Scientist: A tryptophan on a strand marks this site on the target, a PPOX class F420-dependent oxidoreductase.

The target sequence is: MTTPRAPRAQADLDRLSAGKYVLLTTFRRDGRAVGTAVWVVRDGDALGAWTARDSGKVKRLRNSGRVTVAQCDARGNARGAAVAGHAELLDEAGTERYRGLIRRKFGVLGRLTLLGSRLRRGTGATIGIRIELTAPAEPERTDGANEPERPDPVG

The starting minibinder, 67 residues long, is: NRVVAIFILDDRAKFRFTKLDGTDNYLFEATFIDKKGKVTKEKSIISESGYEQFLVMYLSEYLDELQ

The predicted pose of the binder on its target:
């Protein structure tokens, strides 16, 4: 088979949700990319994350829902190609559902992390993020368009 | 056994990790204090990958607050 099929969102979803965390890249108003490792869950045809409402990633998402997602090591160094996506911040009902997904995926660590956050800050201090992956962009190249070896200016 | 990490959050949560000699596991101990001063203590044995997952969450939130 020499003709590749269009990238499949299901394959990317399977790959990116197979581990416990991914590198989520969000963008500042000036366009600068900021990558943070986050716990990841599978939400049907989307990925999900859960984080502090007052975090930098939430502030950046209020400015722009544009994101990329990549596999990463524990230190947040990307492994493999990033996949473009669009993220939205969930309301409380959606956030509570994502807490359930974390409880199931992360076992005792997830349960204790959620308990501690509730006891310290209350449930309103955290928020779920739903990430829908998009088809790879087709600007001028369809092979080698992604560059996983981009230097990270923060560090 | 030796304590390898202690995290204290907002004076209301303390997490202590003790590497268990001869194993790939950690004793994870959590202490929470709610707004009424009630103390909840939990402990569990977690794997090395569980410890790594906690570090990812903690460091991600800390670094993100700096940017």
């Amino acid at each position: 088979m020499t003709t590749p099929r269009a990238p499949r969102a299901q394959a990317d979803l399977d790959r990116l949700s197979a581990g416990k965390y991914v590198l989520l890249t969000t963008f500042r108003r000036d366009g600068r990319a900021v990558g943070t490792a986050v716990w990841v869950v599978r939400d049907g045809d989307a990925l999900g994350a859960w984080t502090a409402r007052d975090s930098g990633k939430v502030k950046r998402l209020r400015n722009s829902g544009r994101v990329t997602v990549a596999q990463c090591d524990a230190r947040g160094n990307a492994r493999g190609a990033a996949v473009a996506g669009h993220a939205e911040l969930l309301d409380e009902a959606g956030t509570e559902r994502y807490r359930g997904l974390i409880r199931r995926k992360f076992g005792v660590l997830g349960r204790l992390t959620l308990l501690g956050s509730r006891l310290r800050r209350g449930t309103g201090a955290t928020i779920g993020i739903r990430i829908e992956l998009t088809a790879p962009a087709e600007p001028e190249r369809t092979d080698g368009a992604n560059e996983p070896e981009r230097p990270d200016p923060v560090g | 056994n030796r304590v390898v990490a202690i995290f204290i959050l907002d004076d209301r949560a303390k997490f202590r990790f003790t590497k268990l000699d001869g194993t790939d596991n950690y004793l994870f101990e959590a202490t929470f204090i709610d707004k009424k001063g009630k103390v909840t203590k939990e402990k569990s044995i977690i794997s090395e990958s569980g410890y790594e997952q906690f570090l990812v969450m903690y460091l991600s939130e800390y670094l993100d607050e700096l940017q």

How do they meet?

Colleague: The binder's helix lies against that tryptophan, target W39, while its strands cover the target's helical stretch from V108 to R120. All structures and binding effects here come from computation, not measurement. Each round is compared with the baseline, the best binder so far.

Scientist: What comes of changing the binder from M to F at position 57 and L to R at position 59?

Colleague: Predicted binding is greatly improved, and this becomes the baseline. On the binder's helix, F57 rests against target W39, W50 and T113, as methionine does. R59 hydrogen-bonds to the backbone of target A74, despite the target's positive R75 nearby, whereas leucine has no lasting contact. Either aromatic packing or the new bond could be responsible.

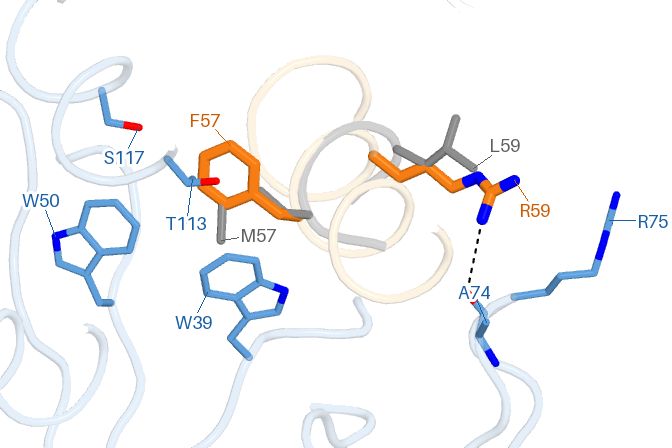
M to F at position 57 and L to R at position 59, old side chains gray and new orange, with target residues including W39, W50, A74 and R75 in blue. In every panel, a dashed line is a polar contact in that particular model; the discussion ignores those that don't recur across predictions.

Scientist: And D to G at position 10 with I to E at position 46?

Colleague: The pair is predicted to be very harmful. No reliable bound arrangement emerges, so any explanation is inference. Both are strand positions: glycine gives up the salt bridge to target R120, and glutamate puts a charge near the target's hydrophobic V108.

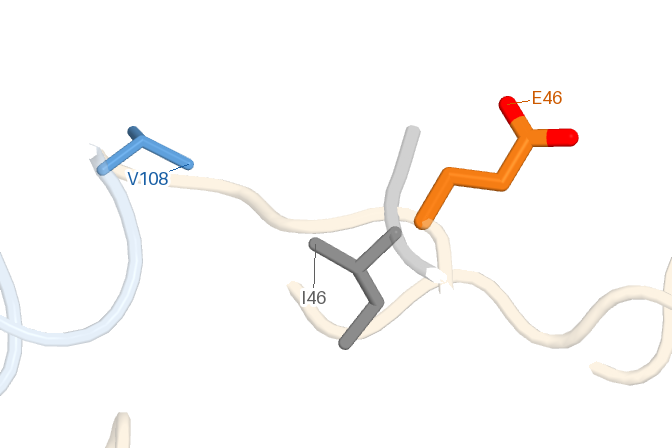
I to E at position 46, overlaid on the earlier pose beside target V108.

Scientist: What about E to L at position 52, F to R at position 54 and F to N at position 57?

Colleague: That variant badly underperforms in silico, and its placement is uncertain. In the baseline, these helix residues touch target A74, L109 and the W39 and W50 pair, respectively. Polar replacements at 54 and 57 plausibly suit that greasy surface poorly.

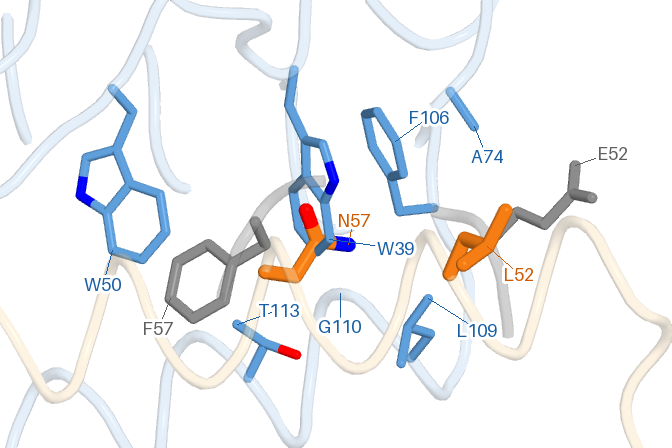
F to N at position 57 and E to L at position 52, overlaid on the earlier pose near target W39, W50 and A74.

Scientist: How does V to L at position 56 fare alone?

Colleague: It is expected to reduce affinity sharply. The helix's valine nestles among target Y21, A37, V38 and A74, while the leucine variant has no dependable pose. The space may be too tight for a longer side chain.

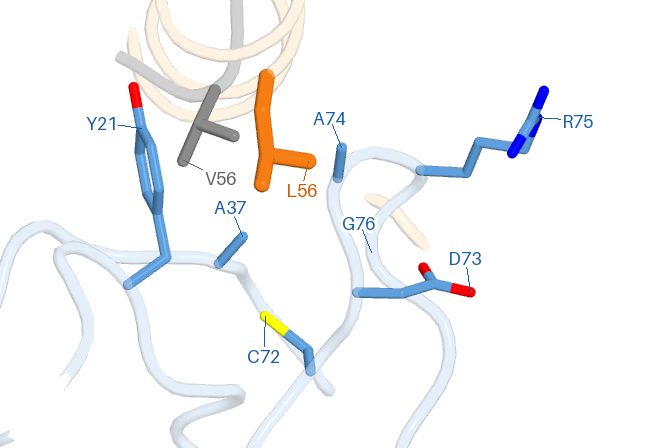
V to L at position 56, with target Y21, A37 and A74.

Scientist: And V to M at position 56?

Colleague: Predicted binding is again greatly reduced, with no trustworthy placement. Methionine is flexible but also reaches farther than valine, which suggests that being hydrophobic is not enough here.

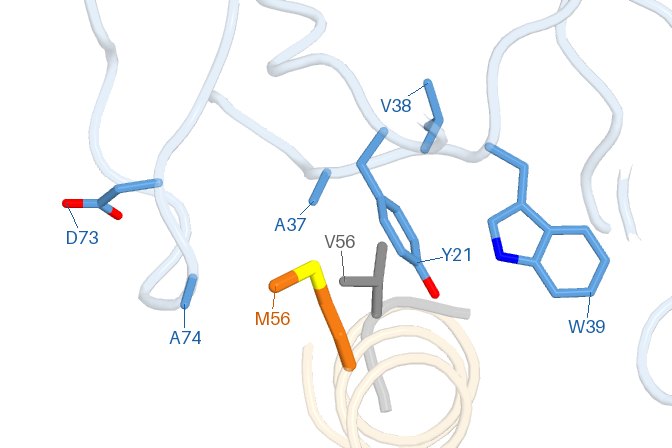
V to M at position 56, with target Y21, A37, V38 and A74.

Scientist: Take I to V at position 33, S to L at position 60 and D to Y at position 64.

Colleague: Together they are predicted to destabilize the complex severely, leaving the pose unresolved. Binder I33, on a strand, only grazes target L119. The likelier costs are polar: the helix's S60 hydrogen-bonds to target K57, and the loop's D64 pairs with target R60. Leucine's side chain cannot hydrogen-bond, and tyrosine lacks the charge.

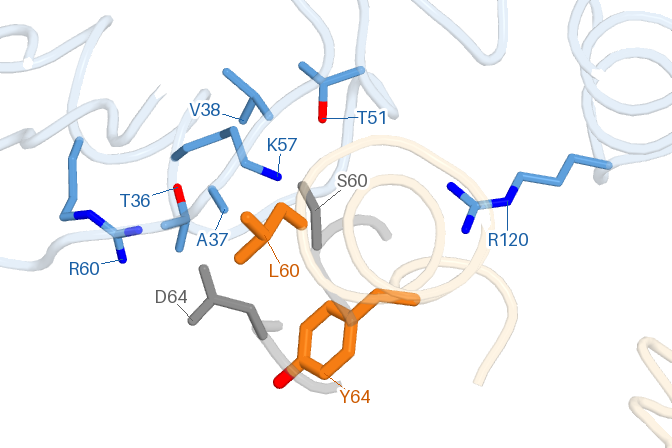
S to L at position 60 and D to Y at position 64, overlaid on the earlier pose near target T36, K57 and R60.

Scientist: What does E to N at position 61 do?

Colleague: It is predicted to be helpful and joins the baseline. This helix position loses its salt bridge to target K57 and hydrogen bond to target T51, but keeps its bond to the target's A52 backbone and now packs against both T51 and A52. Binder S60 picks up a bond to target T51, and binder E42 pairs with target R111. The shorter amide may simply fit better.

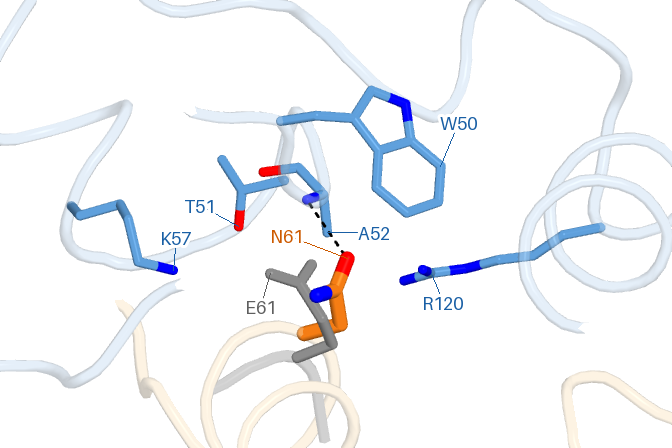
E to N at position 61, with target T51, A52 and K57.

Scientist: How about I to T at position 46 with Y to H at position 62?

Colleague: Predicted binding is strongly reduced. The strand's I46 and the helix's Y62 only brush target V108 and R120, respectively, and neither replacement holds a contact. The binder also loses the E42 salt bridge, the S60 bond to target T51 and S44's packing against target V108. The larger originals may help position their neighbours.

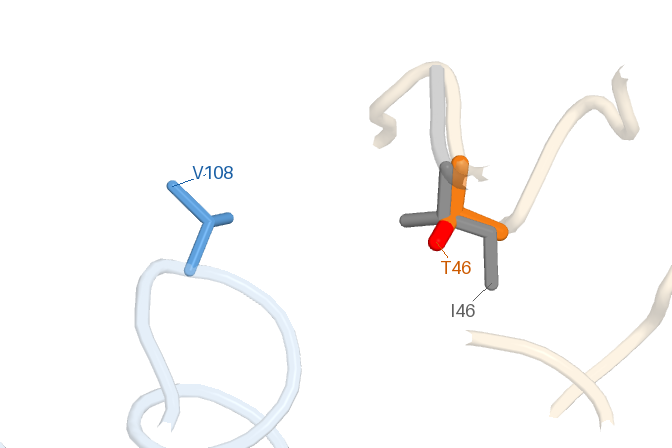
I to T at position 46, beside target V108.

Scientist: Suppose a round combines R to Q at position 12, F to R at position 28 and S to A at position 60.

Colleague: It underperforms in silico by a wide margin. The binder's loop residue Q12 keeps target L119 and adds R120. However, arginine at strand position 28 hardly reaches target L109, where phenylalanine covers both L109 and L112. Alanine also removes serine's side-chain bonds to target T51 and K57. Either loss could matter.

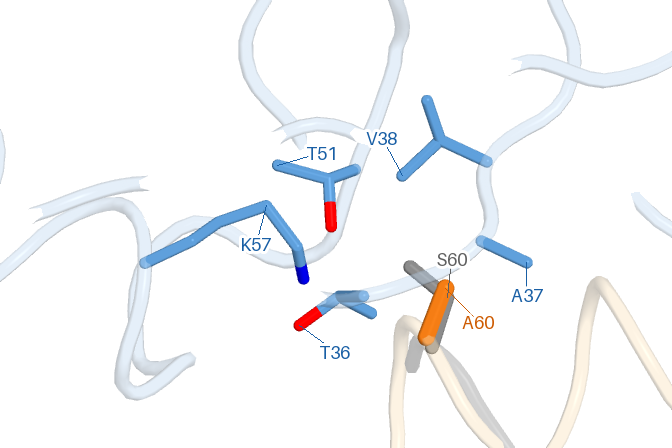
S to A at position 60, with target T51 and K57.

Scientist: And V to I at position 56 with E to R at position 65?

Colleague: Predicted binding is essentially unchanged, so the baseline stays. Isoleucine keeps valine's contacts except target W39, perhaps because both branch close to the backbone. In the binder's loop, R65 forms a salt bridge with target D54, where glutamate only skims target G56 and R60, yet the pair brings no net gain.

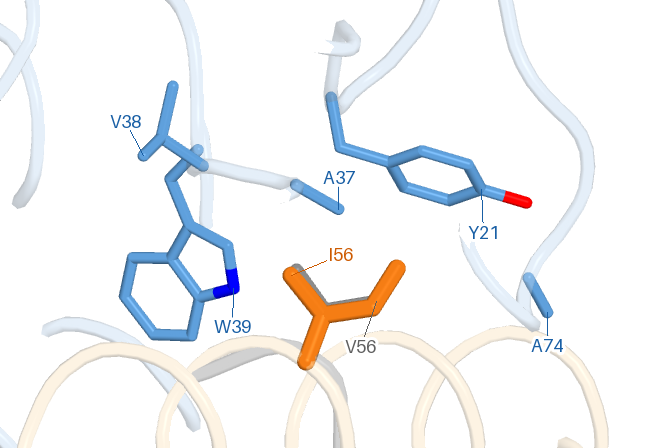
V to I at position 56, with target Y21, A37, V38, W39 and A74.

Scientist: What about E to H at position 65 alone?

Colleague: It is predicted to be harmless but no better, and is not kept. Histidine leans on target D54 and hydrogen-bonds to its backbone. Added contacts this near the binder's end seem to count for little.

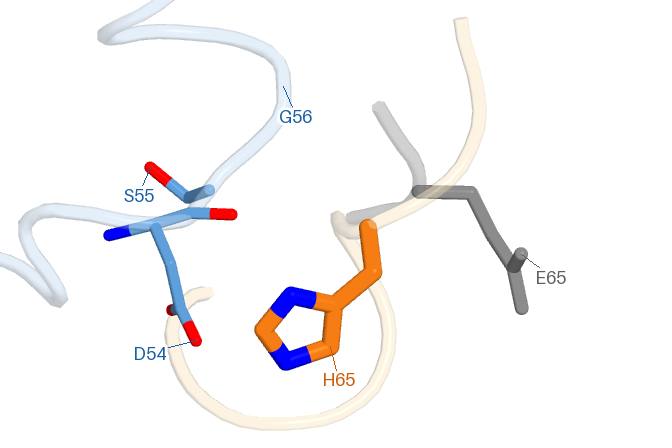
E to H at position 65, with target D54, S55 and G56.

Scientist: What follows from D to S at position 10, F to M at position 54 and F to M at position 57?

Colleague: They are expected to enhance affinity greatly, and all enter the baseline. Binder S10 still touches target R120, without the salt bridge. Binder M54 keeps target L109 and trades T113 for W39, while the restored M57 keeps target W39 and T113 but leaves W50. Flexible methionines may settle around the tryptophan better than two rigid rings, though no change is isolated.

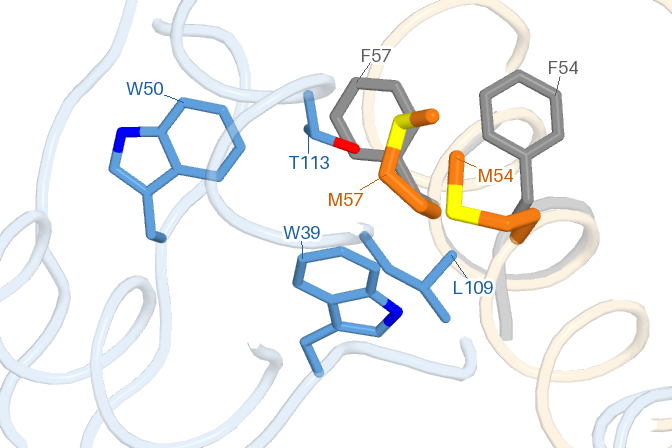
F to M at positions 54 and 57, with target W39, W50, L109 and T113.

Scientist: On this baseline, what does V to L at position 56 do?

Colleague: It is predicted to be very harmful here too. Leucine retains target Y21, A37, V38 and A74 but loses W39, and binder Q53 leaves target L109. The tolerated isoleucine variant also loses target W39, so shape is a likelier explanation than that contact.

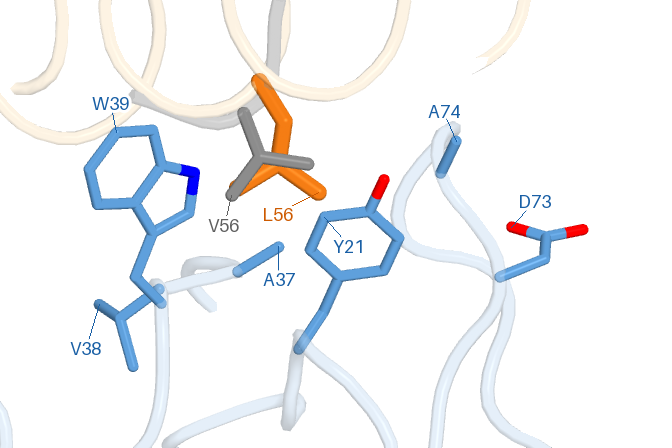
V to L at position 56, with target Y21, V38, W39 and A74.

Scientist: And M to I at position 54 with S to Q at position 60?

Colleague: Predicted binding is reduced. Isoleucine holds target L109 but not W39. Glutamine reaches the target's backbone at W39 and W50, yet serine's side-chain bonds to target T51 and K57 are gone. The new bonds apparently do not offset the losses.

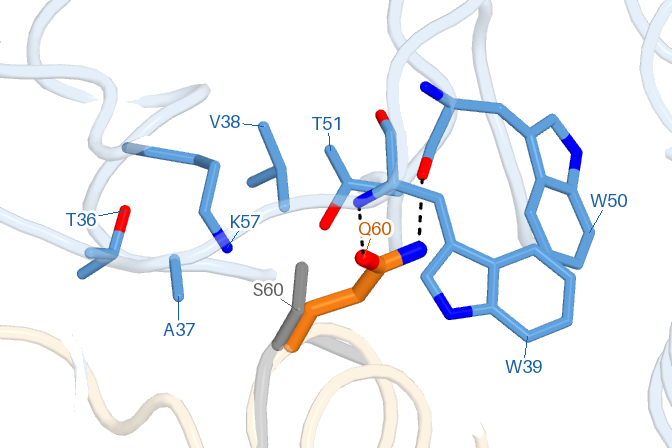
S to Q at position 60, with target W39, W50, T51 and K57.

Scientist: How do F to L at position 28 and Q to A at position 53 fare?

Colleague: They leave predicted binding about the same, and the baseline stands. Binder L28 keeps target L112 but loses L109. On the helix, A53 gives up target Y21 and L109 while retaining K20 and the bond to W39. That bond uses the binder's backbone, which may explain why a small side chain suffices.

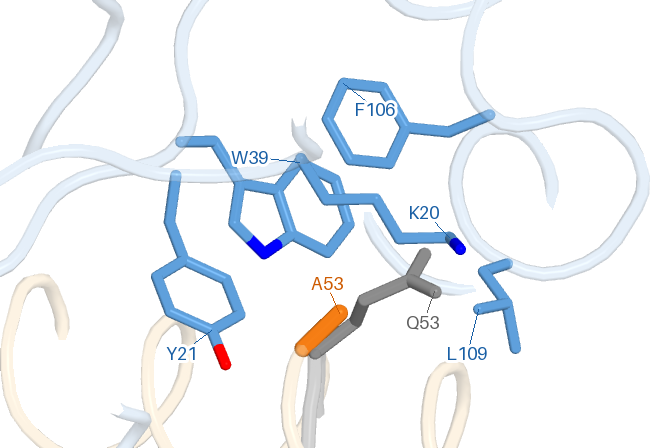
Q to A at position 53, with target K20, Y21, W39 and L109.

Scientist: What about F to L at position 32 and Q to L at position 53?

Colleague: This pair is predicted to destabilize the complex. On the binder's strand, L32 keeps target L115 and L119 but loses L112 and G116. Binder L53 exchanges packing against target Y21 and L109 for W39 and F106. Losing the broad ring may be the cost, but position 53 could contribute.

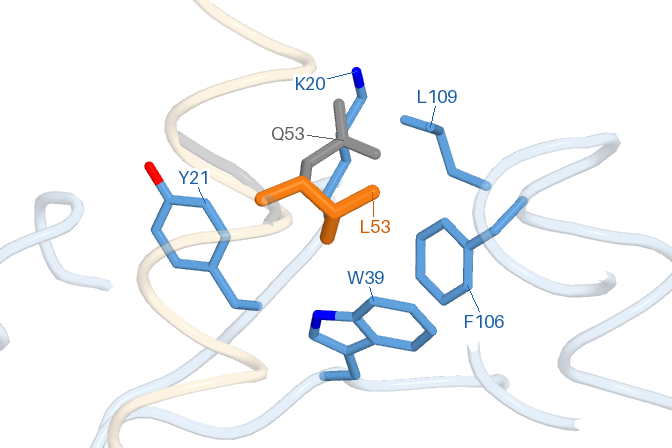
Q to L at position 53, with target K20, Y21, W39 and F106.

Scientist: And R to M at position 12?

Colleague: It is predicted to be neutral and is not carried forward. Arginine in this binder loop scarcely meets target L119, whereas methionine lies against L119 and R120. Binder D11 gains a salt bridge to target R120 as binder Y62 loses touch with it, so the effects may cancel.

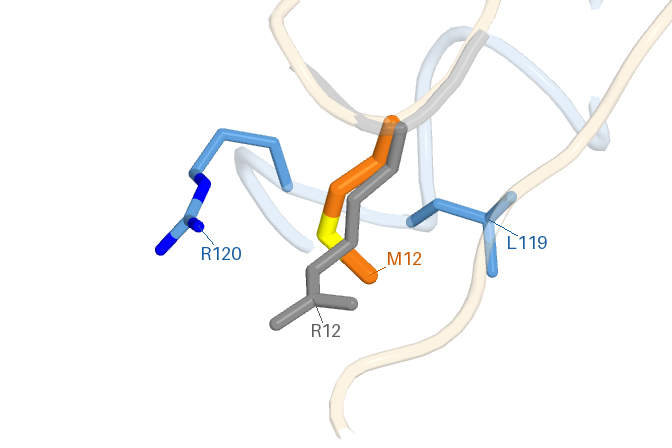
R to M at position 12, with target L119 and R120.

Scientist: Which design is best overall?

Colleague: The one carrying D to S at position 10, F to M at position 54, L to R at position 59 and E to N at position 61. It far outperforms the start in silico, and its interface is modelled with confidence.

Its sequence is: NRVVAIFILSDRAKFRFTKLDGTDNYLFEATFIDKKGKVTKEKSIISESGYEQMLVMYRSNYLDELQ

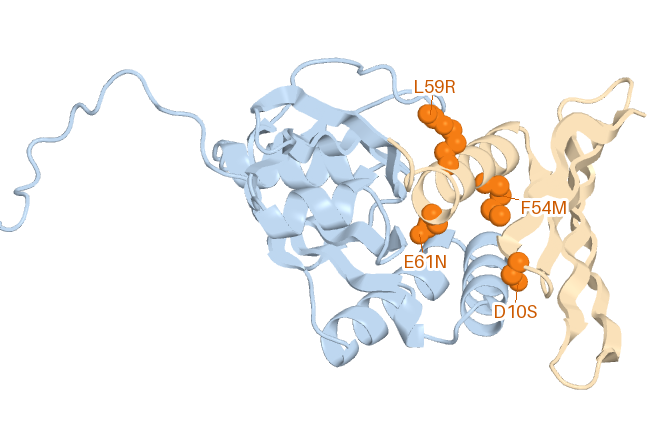
The whole final complex, with the target pale blue, the binder pale orange and side chains that differ from the start as orange spheres.

Scientist: So what does this target want from a binder?

Colleague: The predictions favor a helix that fits closely around target W39. The clearest preference is at binder position 56, for a compact side chain branched near the backbone: valine, or possibly isoleucine, but neither leucine nor methionine. Positions 54 and 57 appear to need hydrophobic residues, with methionines in the best combination.

Farther along, they favor short polar side chains facing target T51, A52 and K57. Asparagine at binder position 61 has direct support, while the case for S60, D64 and R59 rests on combined changes. On the binder's strands, they favor hydrophobic cover for the target's helix, using F32, I46 and phenylalanine or leucine at 28.

Variants with polar or charged residues at binder positions 28, 46, 54 or 57, or without serine at 60, all underperform in silico, though always alongside other changes. Extra contacts from positions 12 and 65 bring no predicted benefit.